Student: The target is a bacterial DsrE/DsrF-like family protein, and the binder is a nanobody.

Target sequence: MTDPITFTRHATILSSNIMQDTAILFTNEGLGQADRALRLKLAENFLLTLVENDTPPKSILFYGDGVKLCIVGSNCIDALLLLQEAGVPLILCRTCLEYYGLIDRVVVGQIGNMLQITEAMKSAGKVITV

Starting nanobody: QVQLVESGGGLVQAGGSLRLSCAASGYRFNLYAVGWFRQAPGKEREGVAAMKGLSGSTLYADSVKGRFTISRDKGKNTVYLQMDSLKPEDTATYYCAAGPGRLYRESFTHWGQGTQVTVSS

Folding the sequences together gives this model.
Amino acid sequence: MTDPITFTRHATILSSNIMQDTAILFTNEGLGQADRALRLKLAENFLLTLVENDTPPKSILFYGDGVKLCIVGSNCIDALLLLQEAGVPLILCRTCLEYYGLIDRVVVGQIGNMLQITEAMKSAGKVITV
Amino acid sequence: QVQLVESGGGLVQAGGSLRLSCAASGYRFNLYAVGWFRQAPGKEREGVAAMKGLSGSTLYADSVKGRFTISRDKGKNTVYLQMDSLKPEDTATYYCAAGPGRLYRESFTHWGQGTQVTVSS
């Protein structure tokens, strides 16, 4: 079944000007270095701004403590679900999840391996660690 | 499961006004982009108005600018379309839609069943 509905707002211009070339990497439970509550608040705020960005990131990658943003109870789940629904690949490090015993607690994103994460970094024009 | 229910349609004389409502059940509107689309018999469904969830930025079709206003009440998980100075050309089934983030056609992934608006001469 085809839904031909088009809500065109600069669709041609946006297609020609979209620069989807950035991978975002979370290595920490939160954004940057700060008290845990602040890091988590900033991570949520940052992810929500990406939800509304006309130029979404190519992917979002998680290893180390970063995988903890994607498990049940995280304050980032709503924003990450919106990004995933919008088509942004979210890739979590399996080794990290196994180390922390969190495999069964993942609620968003796909569990990958370091090869997949490395390939995502290499195929991006820019990797931003946040 | 996300459900969107439109109400407020009806028959109105040209020059009149109507206010459409869209109530969400079972999910949060506050983060989703929302929009109104319409489809007249024999025509393709077209965008009418949309609003981003976080920023509140709006977009209107040229044919309705100045006459229609999209708004939302975050406390009630409800979106409105105020339609003023209605014309017979506005006659259509109006659909509420929601989706993540951007105001592109691909972004609207949840749809209501529609409400009929008929504008008579």

With each chain numbered sequentially, how does the nanobody sit?

Tutor: Every structure and binding effect here is predicted by computation, not measured. CDR1 lies against the target's helices: its R28 forms a salt bridge with target D78, L31 packs against target L48 and L82, and Y32 hydrogen-bonds to target E85. In CDR2, binder residues 52 to 55 hydrogen-bond to target E52, and K52 also pairs with target D54. CDR3 spans helix and loop, with P100 against target L82, E85 and A86, and R102 against target N53, D54 and P56. Binder F37, A50 and L59 meet I5 and F7 in the target's N-terminal loop.

Student: Each mutant changes the nanobody and is compared with the running best. What does Y104F in CDR3 do?

Tutor: The calculation finds it about neutral, so it is not kept. The tyrosine only grazes target F7, R9 and D54, while phenylalanine rests against R9. The hydroxyl seems to contribute little.

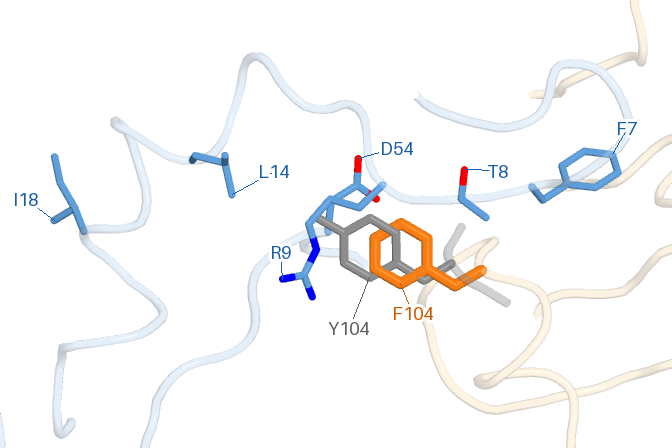
Y104F near target F7, R9 and D54, with the old side chain gray, the new one orange and target residues blue. Each close-up shows one of several predicted models, with close polar atoms joined by dashes; the text follows the consensus of the predictions, so the two can differ.

Student: And S55L, in CDR2?

Tutor: It is predicted to bind far worse. Serine hydrogen-bonds to target E52 through both backbone and side chain, and the mutant has no reliable placement. Leucine cannot replace the hydroxyl's bond, and probably crowds the carboxylate too.

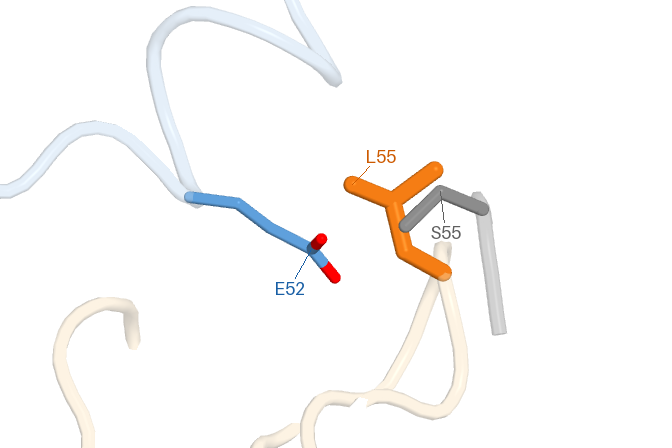
S55L beside target E52.

Student: What about G53D with L54P, in the same loop?

Tutor: The pair is strongly disfavored by the calculation. Both original residues offer backbone hydrogen bonds to target E52, and the mutant finds no convincing pose. Proline lacks an amide hydrogen, and aspartate brings negative charge toward a glutamate, so either could be responsible.

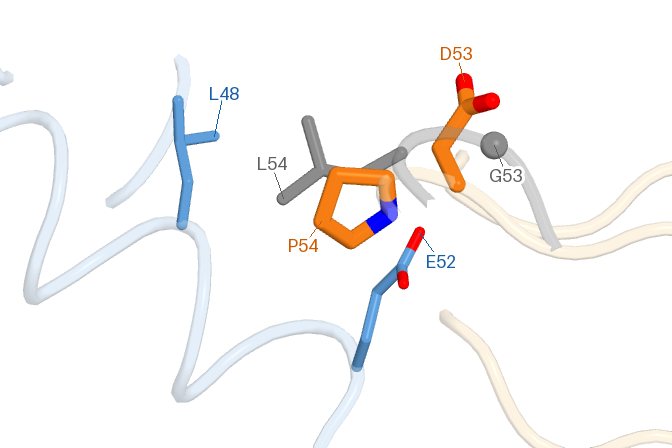
G53D and L54P laid onto the earlier pose, with target L48 and E52.

Student: How do Y104M and R105T fare together?

Tutor: They are computed to make little difference, and neither is kept. Methionine loses the tyrosine's faint contacts, while threonine trades arginine's packing against target T6 for a brush with T2 and D3. This stretch of CDR3 appears loosely engaged in the starting design.

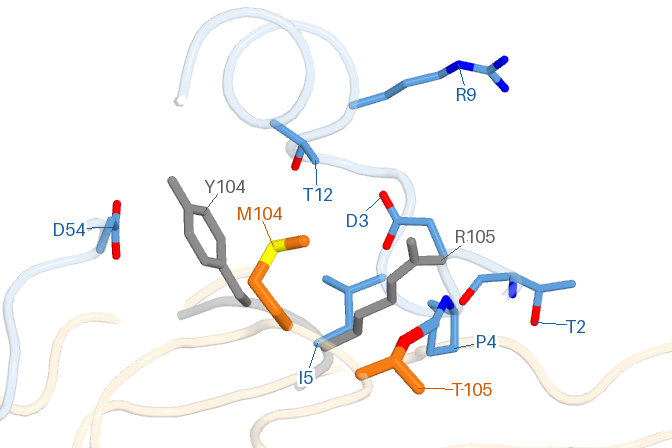
Y104M and R105T near target T2, D3, R9 and D54.

Student: Suppose we combine Y32F and K52N.

Tutor: Predicted binding is much worse, with no dependable pose. Phenylalanine lacks the hydroxyl that bonds to target E85. Asparagine is shorter than lysine and uncharged, so it cannot keep the salt bridge to target D54 and may not reach the backbone of target E52. We cannot tell which loss matters more.

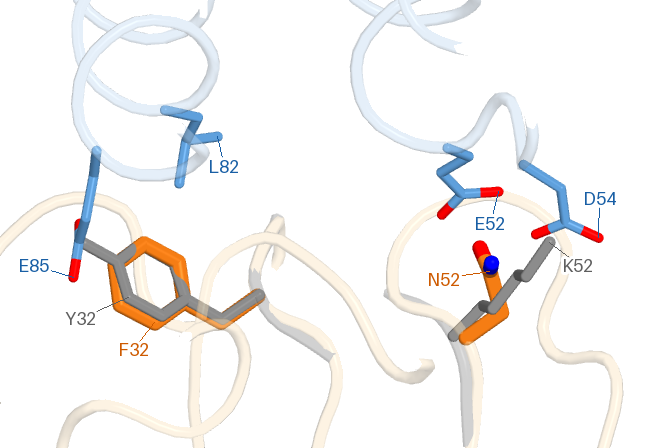
Y32F and K52N laid onto the earlier pose, with target E52, D54, L82 and E85.

Student: What happens with L54V and S107D?

Tutor: This mutant is computed to be favorable and becomes the running best, carrying both mutations forward. Valine keeps leucine's packing against target L48 and E52, along with the backbone bond to E52. CDR3 position 107 makes no lasting contact before or after. The contacts do not explain the gain.

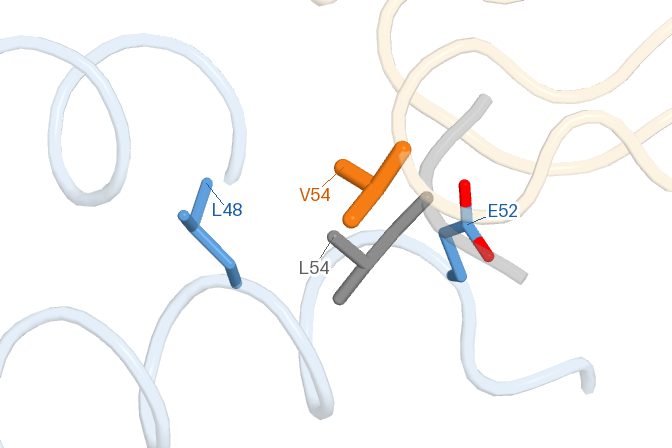
L54V beside target L48 and E52.

Student: On that background, what does Y32K do?

Tutor: It is predicted to bind worse. Lysine forms salt bridges with target E44 and D78, but abandons tyrosine's contacts with L82 and E85. Binder R28 also loses its hold on target D78 and L81. The new charge pairs apparently displace a better arrangement.

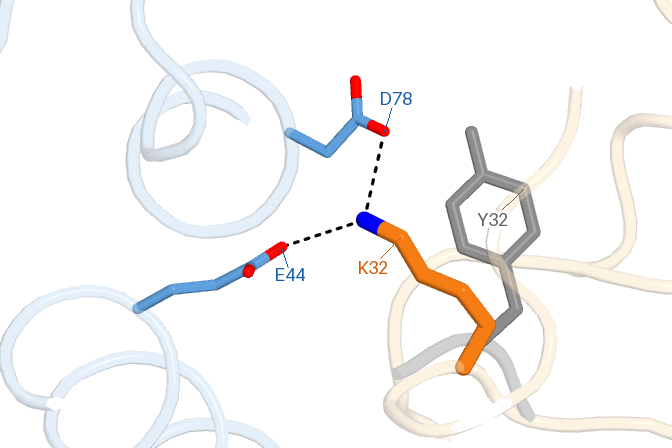
Y32K with target E44 and D78, the old binder laid onto the new pose.

Student: And S55T together with Y104D?

Tutor: The calculation heavily disfavors them and yields no trustworthy pose. Threonine keeps a hydroxyl, but its methyl may fit poorly beside target E52. Aspartate removes the ring resting on target R9 and puts negative charge near target D54. The damage could come from either.

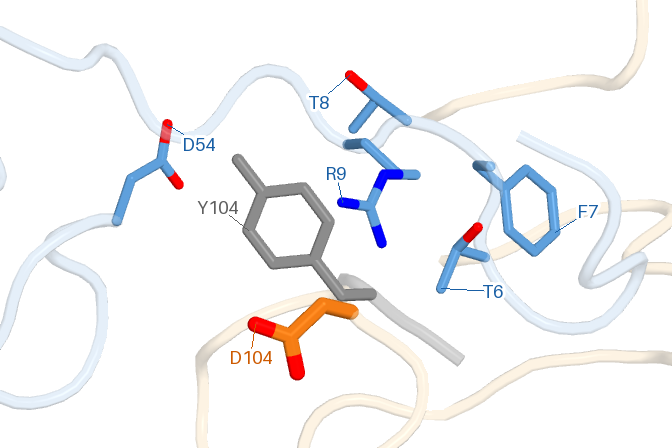
Y104D near target F7, R9 and D54.

Student: What about L31V, in CDR1?

Tutor: That is computed to be unfavorable. Leucine touches both target L48 and L82, whereas the shorter valine reaches only L48. The pose shifts: binder R28 gains a salt bridge to target E44 but loses packing on D78 and L81, and binder Y32 loses its bond to target E85. Leucine's reach probably helps keep CDR1 in register.

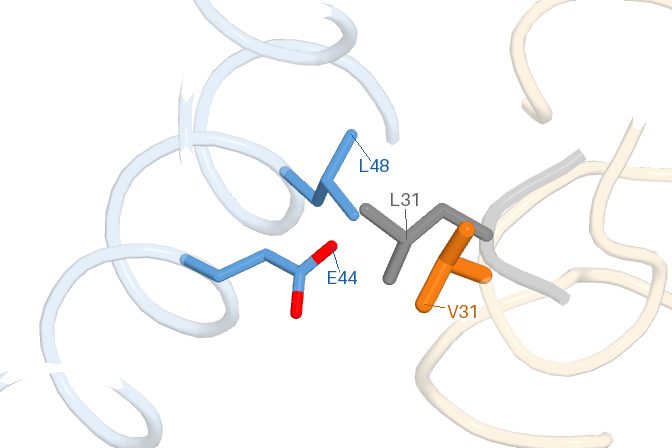
L31V with target E44 and L48, the old binder laid onto the new pose.

Student: How does L103I do alongside Y104F?

Tutor: The pair is favored by the calculation, and both mutations join the running best. Position 103 has no persistent contact with either side chain, while the ring at 104 moves from target R9 to F7 and D54. Packing between the phenylalanines may help, but Y104F alone was neutral in the starting design, so it cannot take sole credit.

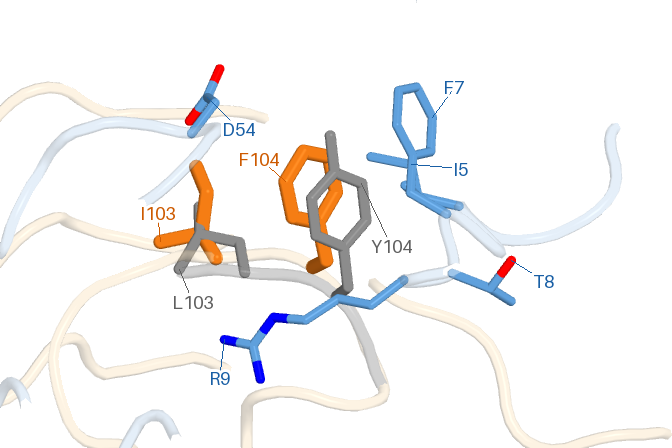
L103I and Y104F near target F7, R9 and D54.

Student: What does N30D do in CDR1?

Tutor: It is predicted to bind better, so it enters the running best. Neither asparagine nor aspartate holds a contact with the target, but binder Y27 now packs against target D78. The effect may be indirect, through the shape of CDR1.

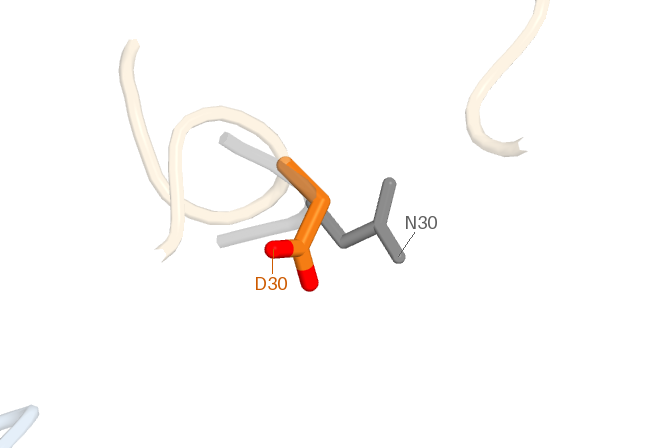
N30D, with no target residue close enough to be drawn.

Student: And K52D with I103H?

Tutor: They are computed to be very unfavorable, and no clear pose emerges. Binder I103 only skims target F7, whereas K52 bonds to the backbone of target E52 and pairs with D54. Placing aspartate among those acids is the likelier problem, though histidine's effect is not isolated.

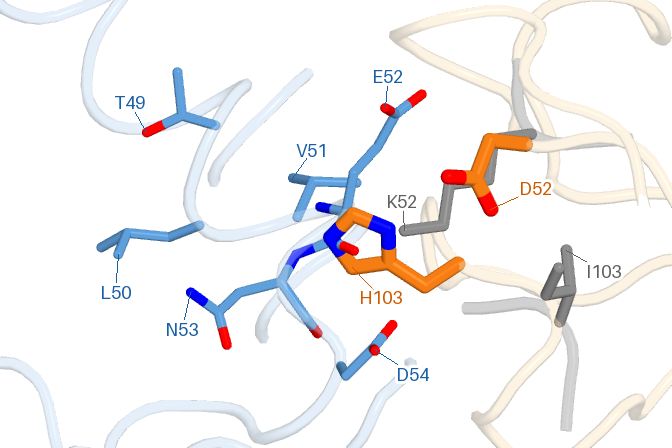
K52D and I103H laid onto the earlier pose, with target E52, N53 and D54.

Student: What comes of R28Q and L59V?

Tutor: This mutant is predicted to bind far worse. Glutamine gives up arginine's salt bridge and packing with target D78, and valine in CDR2 contacts target I5 instead of F7. The pose shifts, with binder Y27 leaving target D78 and binder L31 leaving L82 for E44 and N45. Either mutation could have loosened the fit.

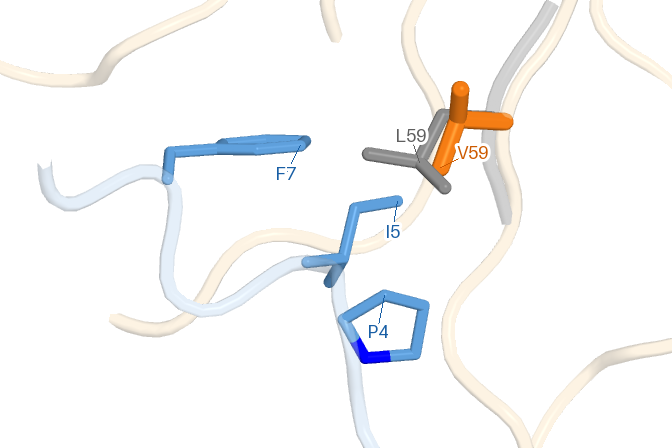
L59V with target P4, I5 and F7, the old binder laid onto the new pose.

Student: Take A50M with S55R, both in CDR2.

Tutor: The calculation strongly disfavors that combination, and cannot place it reliably. Alanine sits against target F7, where methionine may lack room. Arginine complements target E52 in charge, but is much longer than the serine bonded there. Every mutant replacing S55 so far fares badly, although only S55L tests the position alone.

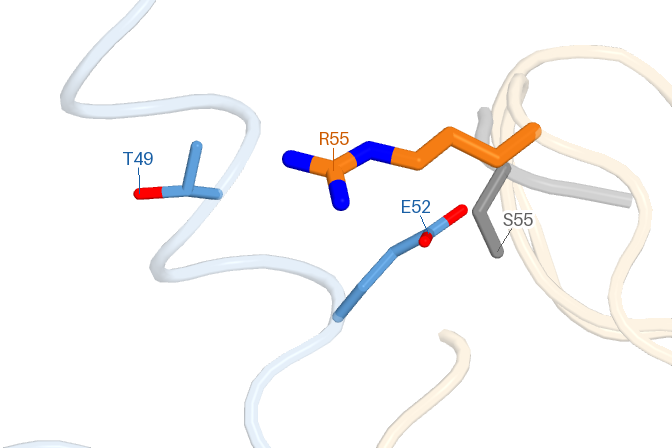
S55R laid onto the earlier pose, with target T49 and E52.

Student: What about Y32W?

Tutor: It is computed to be highly unfavorable. Tyrosine packs against target L82 and E85 and hydrogen-bonds to E85, while tryptophan merely brushes D78. The salt bridges from binder R28 to target D78 and binder K52 to target D54 disappear too. Taken with Y32K, this suggests the site suits tyrosine's particular shape and hydroxyl.

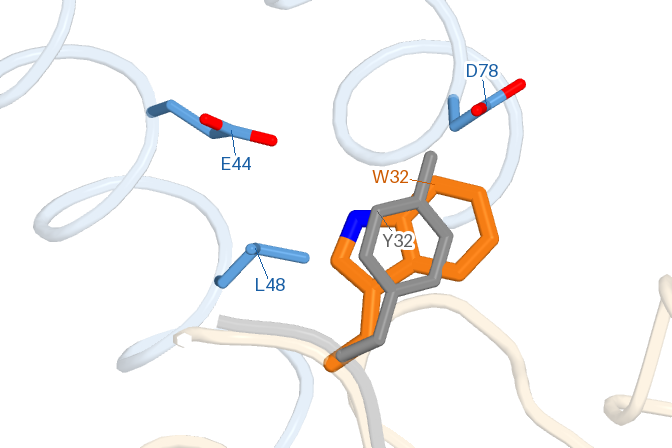
Y32W with target E44, L48 and D78, the old binder laid onto the new pose.

Student: How does V54R fare?

Tutor: Predicted binding is about unchanged, so valine stays. Arginine keeps the backbone bond to target E52, packs against L48 instead of E52, and adds a hydrogen bond to N45. Leucine, valine and arginine all preserve that backbone bond, which may matter more than the side chain.

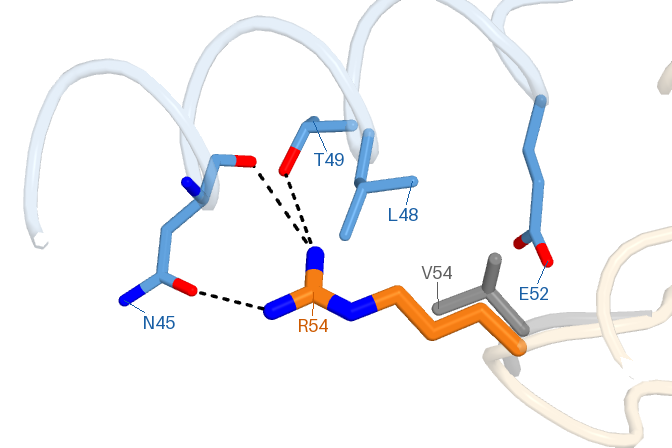
V54R near target N45, L48 and E52.

Student: And Y27H with R102E?

Tutor: Together they are predicted to bind much worse. Histidine keeps tyrosine's hydrogen bond to target D78 but loses its packing on D78 and L81. Glutamate escapes arginine's like-charge encounter with target R9 and bonds to the backbone of D54, yet lies near that residue's negative charge and loses packing on N53 and P56. Binder K52 and G53 also lose their bonds to target E52, and K52 its salt bridge. Repulsion may be disturbing CDR2, though Y27H could contribute.

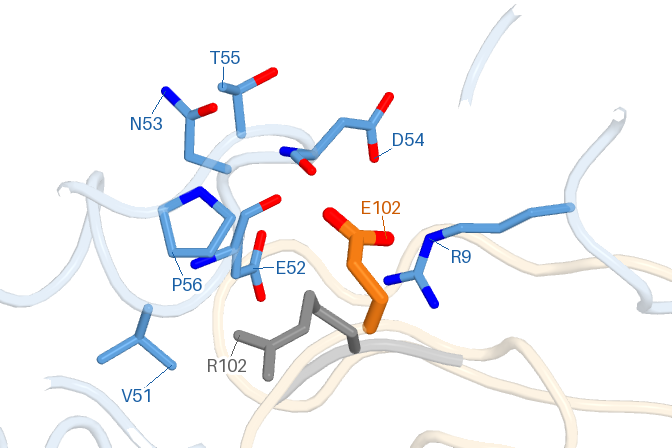
R102E near target R9, N53, D54 and P56.

Student: What do R105F and H110D do in CDR3?

Tutor: They are sharply disfavored by the calculation, leaving no credible pose. In the running best, R105 packs against target F7 and bonds to it backbone to backbone, while H110 hydrogen-bonds to target E85. Aspartate could repel E85, and phenylalanine could disturb the backbone pairing; their effects cannot be separated.

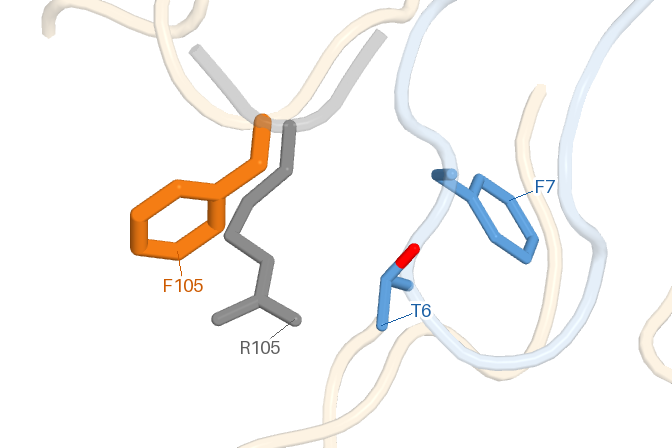
R105F laid onto the earlier pose, with target T6 and F7.

Student: Which design comes out best overall?

Tutor: The one carrying N30D, L54V, L103I, Y104F and S107D. It is predicted to bind far better than the start, with a confidently modelled interface. Its F104 nestles among target T2, F7, T8, R9 and D54, and its E106 and D107 now form salt bridges with target R9.

Final nanobody: QVQLVESGGGLVQAGGSLRLSCAASGYRFDLYAVGWFRQAPGKEREGVAAMKGVSGSTLYADSVKGRFTISRDKGKNTVYLQMDSLKPEDTATYYCAAGPGRIFREDFTHWGQGTQVTVSS

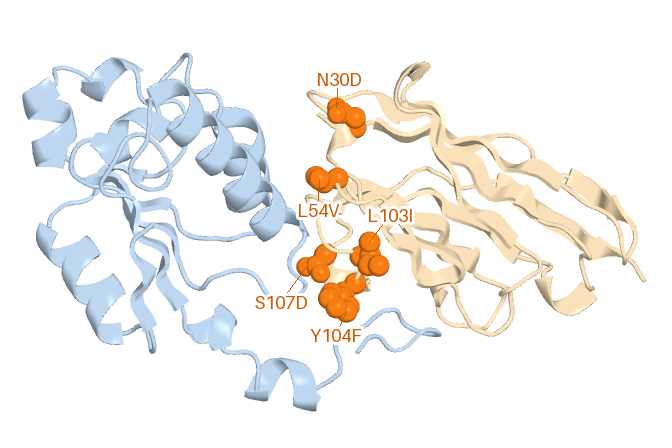
The final complex, with the target pale blue, the binder pale orange and side chains that differ from the start as orange spheres.

Student: So what does this target want from a binder?

Tutor: The predictions favor a CDR2 that cradles target E52, with backbone hydrogen bonds from binder positions 53 to 55, a small serine at 55, and lysine at 52 reaching target D54. Binder position 54 accepts varied side chains.

Along the helices, they favor binder Y27 and R28 at target D78, leucine at 31 reaching target L82, and tyrosine at 32 bonding to target E85. Binder P100 and H110 also meet E85, though P100 is untested and H110 changes only in a pair. At the target's loops, the best model has binder R102 by target D54, a phenylalanine at 104 against target F7, and acidic residues at 106 and 107 facing target R9.

The predictions argue against bulk at binder position 55, shortening L31, and swapping Y32 for lysine or tryptophan. On the less certain evidence of paired mutations, they also discourage proline at 54, removing the charge at 28 or 52, and acids at 52, 53, 102 or 110, which face the target's own carboxylates.